Designing a minibinder against a Cuscuta pectinesterase inhibitor domain-containing protein

Target sequence, possibly a single domain of the protein: MMIIFILFVASDPPLLVHSEKIIHPVLRGKKSTDNDGMGGDGGGNASLKKICEATEDAKLCVSTIFPLLKRRGGATTVQAVLEAGINASYELAKVGNAMAKKLAMGPTGGSEVKDCQGSFDDALYNINQTIEALKSQDVGTMNSMLSAVVSDMSDCDSSLAGNGSPLTNIGDKLANVTSICLGIVSQMEG

Starting binder, 66 residues: MEINEEHFEAFYEFKRNGLDEKELRKFVQEVLKEAKKGDILGIELLLQLLENFPDFAFEAIAKSRQ

Structure prediction before any mutation:
């Protein structure tokens, strides 16, 4: 799809920059670019792929976690994979919280944005509790806290209902990555 | 530096041309830096990066965690 505004020089159609032209890069078929993810020659990606196939979104799971494992090195265990996914969730939650805080201070900062900021605060707390539970392999707590994160993002969506806020988009991404983490938690052997 | 239209132009060049990976990593880190400050356009662009270059985007996200 075209550059949103970059080619306006030739002609100037209305700036219909919206969503599907930017957000839906279906043209790429991530499958062909991230399909293998096996830059290495070892079996590390095969282990990650096996763990990720037991999650709700194996492609997102691999694309989220493989870069973190590649940088870290070492064995690809369920715990290492889960730790990486939880860390990705935590960073997404911090980004969403920063956006919510900025919007809440701005002219559009109504109670719905402030409620959604609270949802991101709650998500950060729940992810931190998950990090602690991972140290002791407390699967029950990890399940409860990660499920709470998904609920926190649903609450934010409900607070913003119909507003088309960027907060909804970052919250949906967080919820998706968090759901993948739940699928990895289900593979832990206590 | 706040995210502006030139950053979106650069993003589309990366999509179209498959430019240098080092330049893409540098770009993603800059976008993430602005997104973490709550820059609305920075976050919009980060979401595009997560969709189109997820491995580079998540690499930068994980690294920023320290």
């Amino acid at each position: 799809m075209m550059i949103i505004f970059i080619l306006f020089v030739a002609s100037d159609p209305p700036l219909l920059v919206h969503s599907e032209k930017i957000i839906h890069p279906v043209l790429r078929g991530k499958k062909s670019t991230d399909n293998d993810g096996m830059g290495g020659d070892g079996g590390g990606n095969a282990s990650l792929k096996k763990i990720c196939e037991a999650t709700e979104d194996a492609k997102l799971c691999v694309s989220t976690i493989f870069p973190l494992l590649k940088r870290r090195g070492g064995a690809t265990t369920v715990q290492a994979v889960l730790e990486a996914g939880i860390n990705a969730s935590y960073e997404l939650a911090k980004v969403g919280n920063a956006m919510a805080k900025k919007l809440a201070m701005g002219p559009t900062g109504g109670s719905e944005v402030k409620d959604c900021q609270g949802s991101f605060d709650d998500a950060l707390y729940n992810i931190n509790q998950t990090i602690e539970a991972l140290k002791s392999q407390d699967v029950g707590t990890m399940n409860s806290m990660l499920s709470a994160v998904v609920s926190d993002m649903s609450d934010c969506d409900s607070s913003l209902a119909g507003n088309g806020s960027p907060l909804t988009n970052i919250g949906d991404k967080l919820a998706n990555v968090t759901s993948i983490c739940l699928g990895i938690v289900s593979q832990m052997e206590g | 530096m706040e995210i502006n239209e030139e950053h979106f132009e650069a993003f589309y060049e990366f999509k179209r041309n498959g430019l240098d990976e080092k330049e893409l990593r540098k770009f993603v880190q800059e976008v993430l830096k602005e997104a973490k400050k709550g820059d609305i356009l920075g976050i919009e662009l980060l979401l595009q990066l997560l969709e189109n270059f997820p491995d580079f985007a998540f690499e930068a996200i994980a690294k920023s965690r320290q």

The site is mostly helical. Binder helix 3 lays Ile40, Ile43, Leu46 and Leu47 across a largely nonpolar patch that includes target Val95, Met99, Leu103 and Ile170. Binder helix 4 meets target Ser63, Thr64, Pro67, Leu68, Arg71, Asn87, Ala88 and Glu91, while binder Lys36, in helix 2, forms a salt bridge with target Glu91.

All structures and binding outcomes here come from computation, not measurement. Each mutant is made from the baseline, the best design so far, and compared with it. Residues belong to the binder unless marked as the target's.

1. In helix 4, Glu59 rests on target Pro67 and Ser64 grazes target Glu91. In the model, does changing Glu59 to Lys and Ser64 to Thr tighten or loosen the complex? Result: It loosens the modelled complex, and the baseline stays. The mutant cannot be placed reliably. Repulsion between the lysine and nearby target Arg71 is one possible cause, but neither substitution is tested alone.

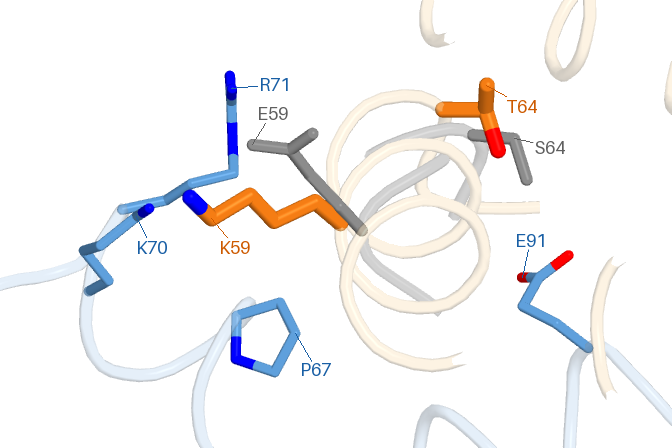
Glu59 to Lys and Ser64 to Thr, overlaid on the earlier pose, with old side chains gray, new ones orange, and target Pro67, Lys70, Arg71 and Glu91 blue. Throughout, dashed lines are the polar contacts of just the one model drawn; only those that persist from model to model count as bonds in the text.

2. Ala10, in helix 1, has no lasting contact with the target. Briefly, what does Ala10 to Leu do to predicted binding? Result: It improves it, and this mutant becomes the baseline. Leu10 also stays off the target, but the pose shifts and a close approach of like charges, binder Lys63 and target Arg71, disappears. The benefit may be indirect, through packing within the binder.

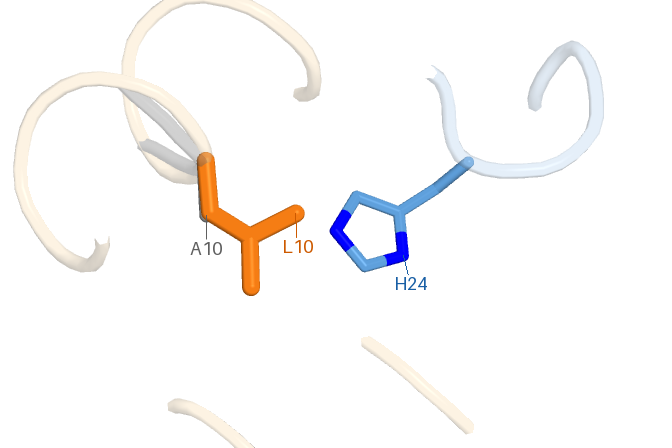
Ala10 to Leu, shown with target His24.

3. Arg65, in helix 4, hydrogen-bonds to target Asn87 and lies against both it and target Glu91. True or false: the Arg65 to Lys mutant and the baseline are predicted to bind about equally? Result: False; predicted binding is far worse, and the baseline stands. No dependable pose emerges. Keeping the positive charge is evidently not enough to replace arginine here.

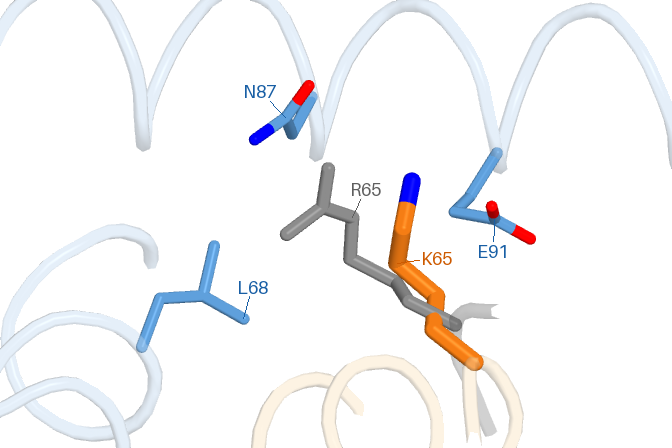
Arg65 to Lys, with target Leu68, Asn87 and Glu91.

4. Glu6, in helix 1, has no regular target partner, while Ile61, in helix 4, presses against target Glu91. Does changing Glu6 to Phe and Ile61 to His tighten or loosen the modelled complex? Result: It loosens it greatly in the model, so both are dropped. The binder's placement becomes uncertain. A polar ring may fit poorly where isoleucine meets the glutamate, though Phe6 could also be responsible.

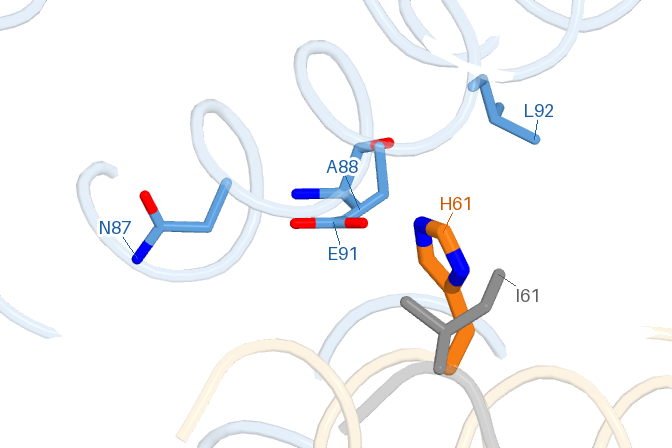
Ile61 to His, overlaid on the earlier pose beside target Asn87, Ala88, Glu91 and Leu92.

5. Leu19 sits in the loop after helix 1, without a persistent target contact. How does Leu19 to Phe affect predicted binding? Result: It impairs it, and Leu19 stays. The pose shifts and the ring just brushes target Gly29. That contact does not explain the loss; perhaps the bulkier side chain disturbs the loop.

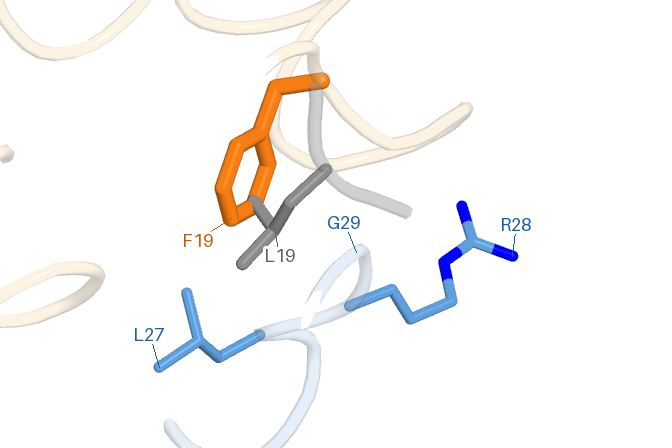
Leu19 to Phe, with target Leu27, Arg28 and Gly29.

6. Asn17, in helix 1, has no stable target contact, and Leu46, in helix 3, sits on target Val95. True or false: Asn17 to Ser with Leu46 to Arg leaves predicted binding about the same? Result: False; the mutant is predicted to bind far worse and is set aside. It has no trustworthy pose. Forcing a charge against nonpolar valine is the likelier cause, although the serine's effect is not separated.

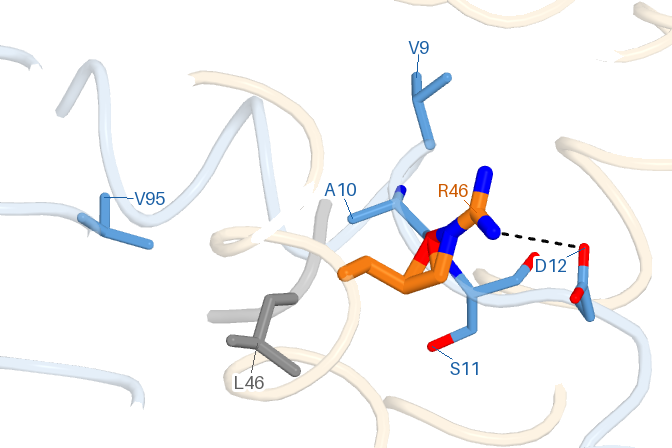
Leu46 to Arg, with target Val9, Ala10, Ser11, Asp12 and Val95.

7. Glu5, in helix 1, makes no consistent target contact, while Ile43, in helix 3, lies on target Val95 and Met99. Does changing Glu5 to Pro and Ile43 to Val tighten or loosen the modelled complex? Result: It tightens it greatly in the model, and both enter the baseline. Val43 keeps the same partners in a shifted pose. The smaller side chain may let the helix seat better, or proline may steady the start of helix 1; neither can be credited alone.

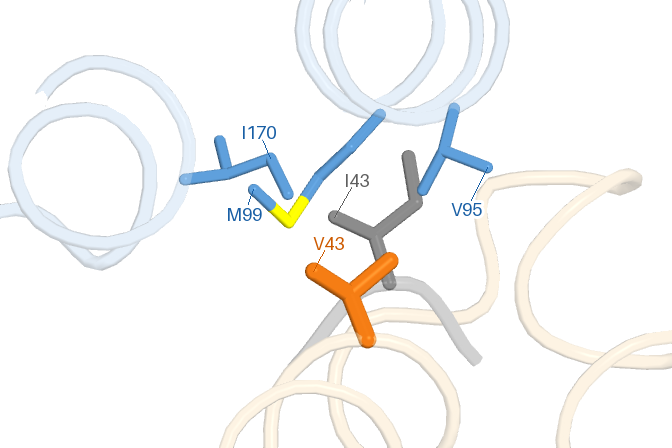
Ile43 to Val, with target Val95, Met99 and Ile170.

8. Val43 touches target Val95 and Met99, and Ile61 touches target Glu91. What do Val43 to Pro and Ile61 to Tyr do to predicted binding? Result: They impair it severely, and the baseline holds. The model finds no convincing arrangement. Proline lacks the backbone hydrogen that helices use for bonding and may distort helix 3, while tyrosine may be too large for its place.

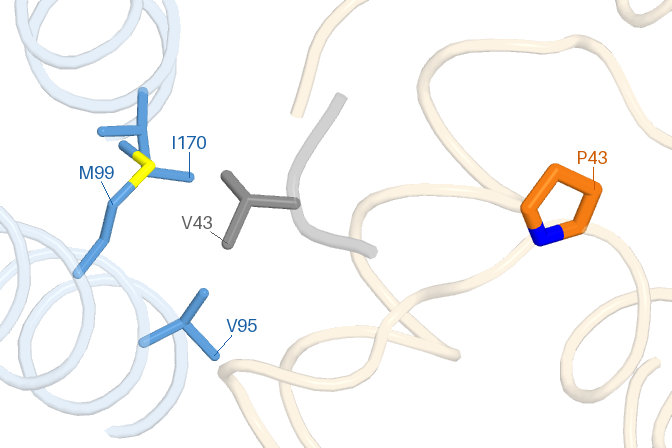
Val43 to Pro, overlaid on the earlier pose beside target Val95, Met99 and Ile170.

9. Glu21, in helix 2, has no lasting target contact, and Arg65 lies against target Asn87 and Glu91. True or false: Glu21 to Lys with Arg65 to Ser is predicted to bind about as well as the baseline? Result: False; predicted binding is better, and both are kept. Lys21 grazes target Asn35, and Ser65 retains only target Glu91. As the pose shifts, binder Phe58 gains target Leu60 and Ser63, while binder Glu51 loses a salt bridge to target Lys173. Better seating of helix 4 may outweigh that loss. Arginine is thus dispensable at position 65, at least alongside Lys21.

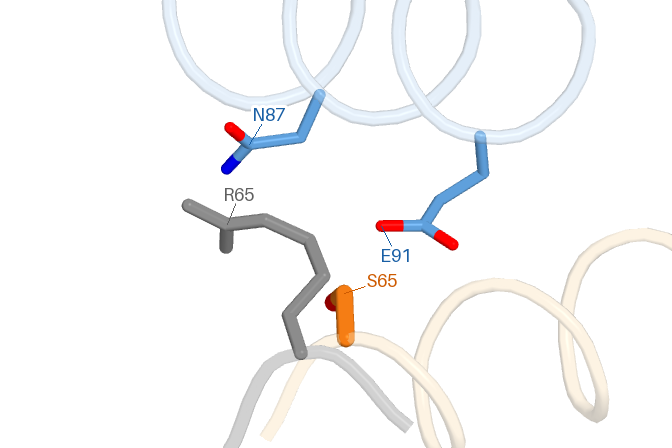
Arg65 to Ser, with target Asn87 and Glu91.

10. In helix 3, Ile40 covers target Met99 and Leu103, while Gln48 has no regular target partner. Does changing Ile40 to Glu and Gln48 to Lys tighten or loosen the modelled complex? Result: It tightens the modelled complex, giving a new baseline. Glu40 keeps only target Met99, and Lys48 stays off the target. In the shifted pose, binder Val43 and Leu47 reach target Pro166, and Val43 leaves target Val95. This repacking may help, as may a negative charge near the helix's amino end, but the two substitutions are not separated.

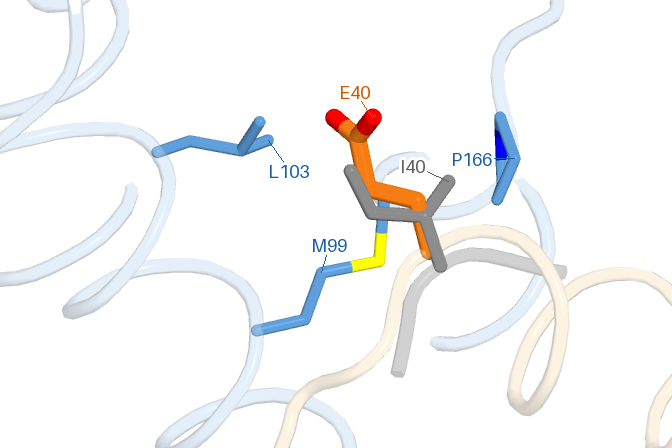
Ile40 to Glu, with target Met99, Leu103 and Pro166.

11. Lys26, in helix 2, makes no persistent target contact. Briefly, what does Lys26 to Glu do to predicted binding? Result: It has no clear effect, so the baseline stays. Glu26 also finds no partner. The pose shifts, adding a hydrogen bond from binder Asp55 to the backbone of target Gly40 and a contact between binder Ala62 and target Pro67. Extra contacts need not bring a predicted gain.

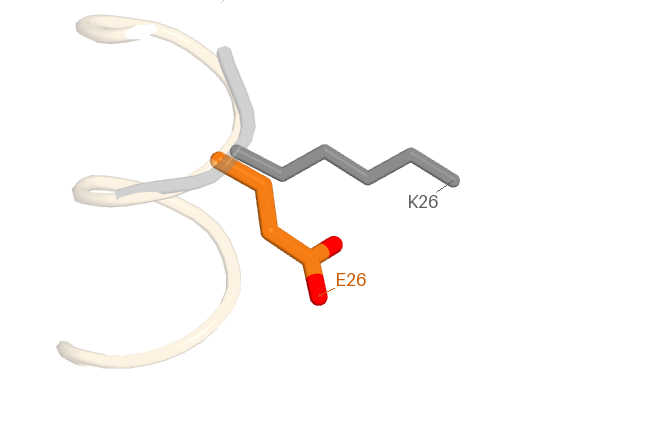
Lys26 to Glu, with no target residue near enough to draw.

12. Leu19 and Asp39 both sit in loops; the first is off the target and the second brushes target Lys102. True or false: Leu19 to Val with Asp39 to Ser leaves predicted binding about the same? Result: True, and neither is adopted. Val19 remains off the target and Ser39 keeps the light touch, although the pose shifts and binder Phe58 loses target Val177. Position 19 seems to tolerate a smaller aliphatic side chain better than an aromatic ring.

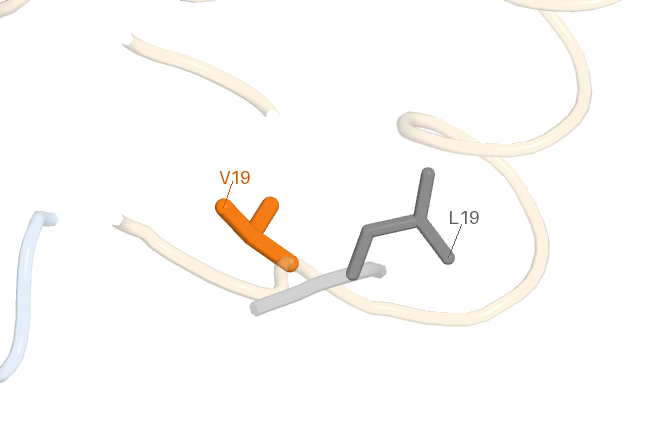
Leu19 to Val, with no target residue within drawing distance.

13. Phe14, in helix 1, has no stable target contact, and Glu51, in helix 3, only skims target Lys173. Does changing Phe14 to Ala and Glu51 to Asp tighten or loosen the modelled complex? Result: It loosens it greatly in the model, and both are discarded. Asp51 forms a salt bridge with target Lys173, but the pose shifts and binder Val43 loses target Pro166. Removing the large ring may weaken the binder's own core, a cost that one salt bridge might not repay.

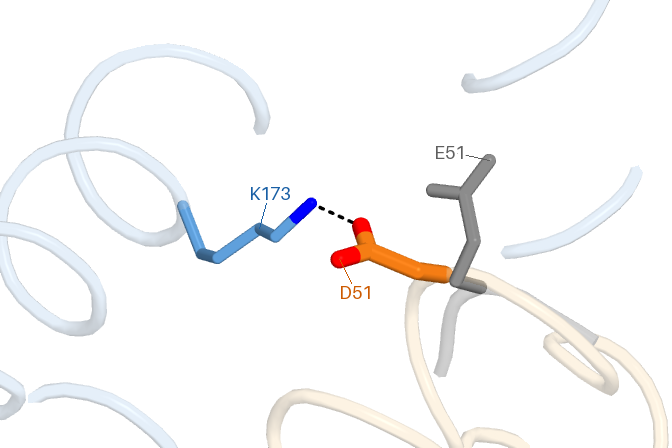
Glu51 to Asp, with target Lys173.

14. Asn17 now lightly touches target Leu27, Gly29, Lys30 and Lys31. How does Asn17 to Glu affect predicted binding? Result: It makes no appreciable difference, and Asn17 stays. Glu17 holds no lasting contact, even with the target's lysines, which suggests that those glancing touches contribute little.

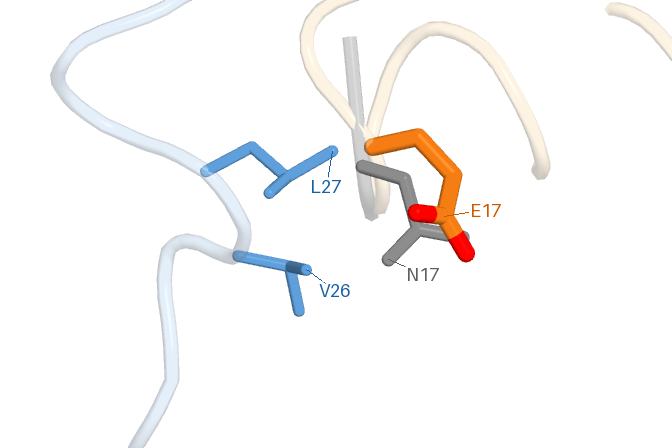
Asn17 to Glu, with target Val26 and Leu27.

15. Glu40 rests on target Met99, and Leu46 on target Val95. True or false: Glu40 to Trp with Leu46 to Trp is predicted to match the baseline? Result: False; predicted binding is far worse, and the baseline stands. Trp40 spreads over target Met99, Leu103, Ser165 and Pro166, but Trp46 only grazes target Leu92 and Ile170. Binder Asp39 gains a salt bridge to target Lys102 and binder Val43 regains target Val95, while binder Phe58 loses target Leu60, Ser63 and Val177. The added bulk may tilt the binder at the expense of helix 4.

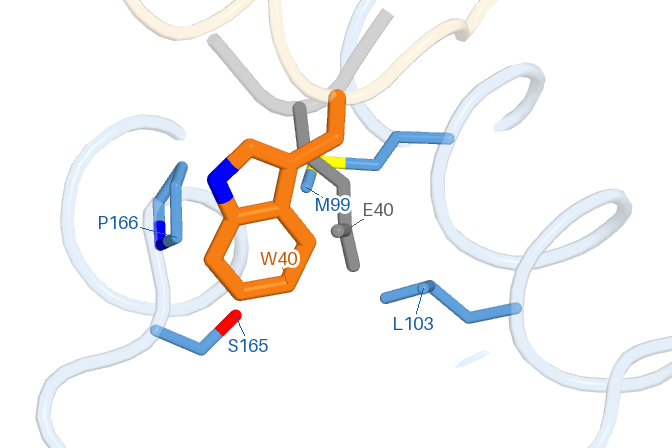
Glu40 to Trp, with target Met99, Leu103, Ser165 and Pro166.

16. Gly18, in a loop, brushes target Lys31 and Ser32, while Leu47, in helix 3, lies on target Pro166, Asn169 and Ile170. Does changing Gly18 to Ala and Leu47 to Phe tighten or loosen the modelled complex? Result: Neither; predicted binding is about the same, and the baseline stays. Ala18 has no steady partner, and Phe47 keeps only target Asn169. As the pose shifts, binder Glu44 gains target Pro166, binder Phe58 trades target Leu60 and Ser63 for target Leu92, and binder Lys36 loses its salt bridge to target Glu91. Gains and losses may roughly cancel.

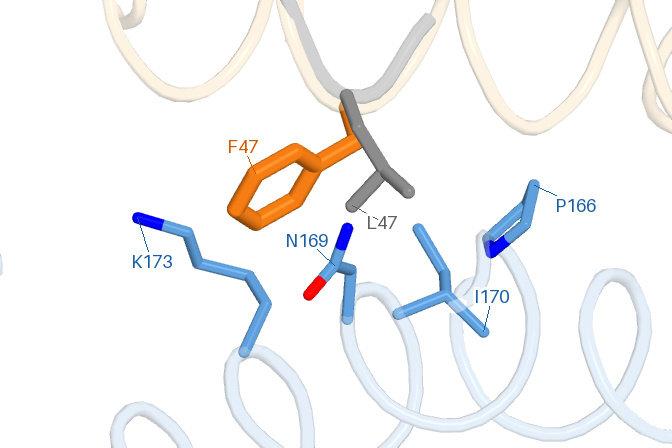
Leu47 to Phe, with target Pro166, Asn169, Ile170 and Lys173.

The best design is mutant 10, which carries Glu5 to Pro, Ala10 to Leu, Glu21 to Lys, Ile40 to Glu, Ile43 to Val, Gln48 to Lys and Arg65 to Ser. It is predicted to bind far better than the starting binder, and its interface is modelled with confidence.

Final sequence: MEINPEHFELFYEFKRNGLDKKELRKFVQEVLKEAKKGDELGVELLLKLLENFPDFAFEAIAKSSQ

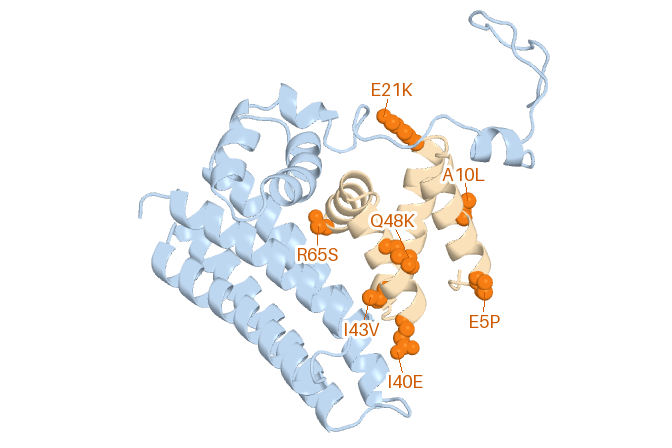
The whole final complex, with the target pale blue, the binder pale orange, and side chains that differ from the start as orange spheres.

The predictions favor a binder that presents modestly sized nonpolar side chains along helix 3: Val43 against target Met99, Pro166 and Ile170; Leu46 against target Val95; Leu47 against target Pro166, Asn169 and Ile170; and Leu50 against target Lys173. Position 40 can be glutamate beside target Met99, and position 47 appears to tolerate phenylalanine.

On helix 4, the favored design seats aromatic Phe58 among target Leu60, Ser63, Thr64, Ala88 and Val177, with binder Asp55 and Phe56 on target Met38. These three positions are never varied, so their roles are inferred from contacts. Target Glu91 is met by aliphatic Ile61, small Ser65 and positively charged Lys36.

The predictions argue against lysine at position 65 and phenylalanine at 19. Less certainly, because the substitutions come in pairs, they disfavor arginine or tryptophan at 46, proline at 43, rings at 61, lysine at 59 and removal of the Phe14 ring. Overall, they favor a close fit of both helices, apparently supported by residues away from the interface, over added bulk or extra salt bridges.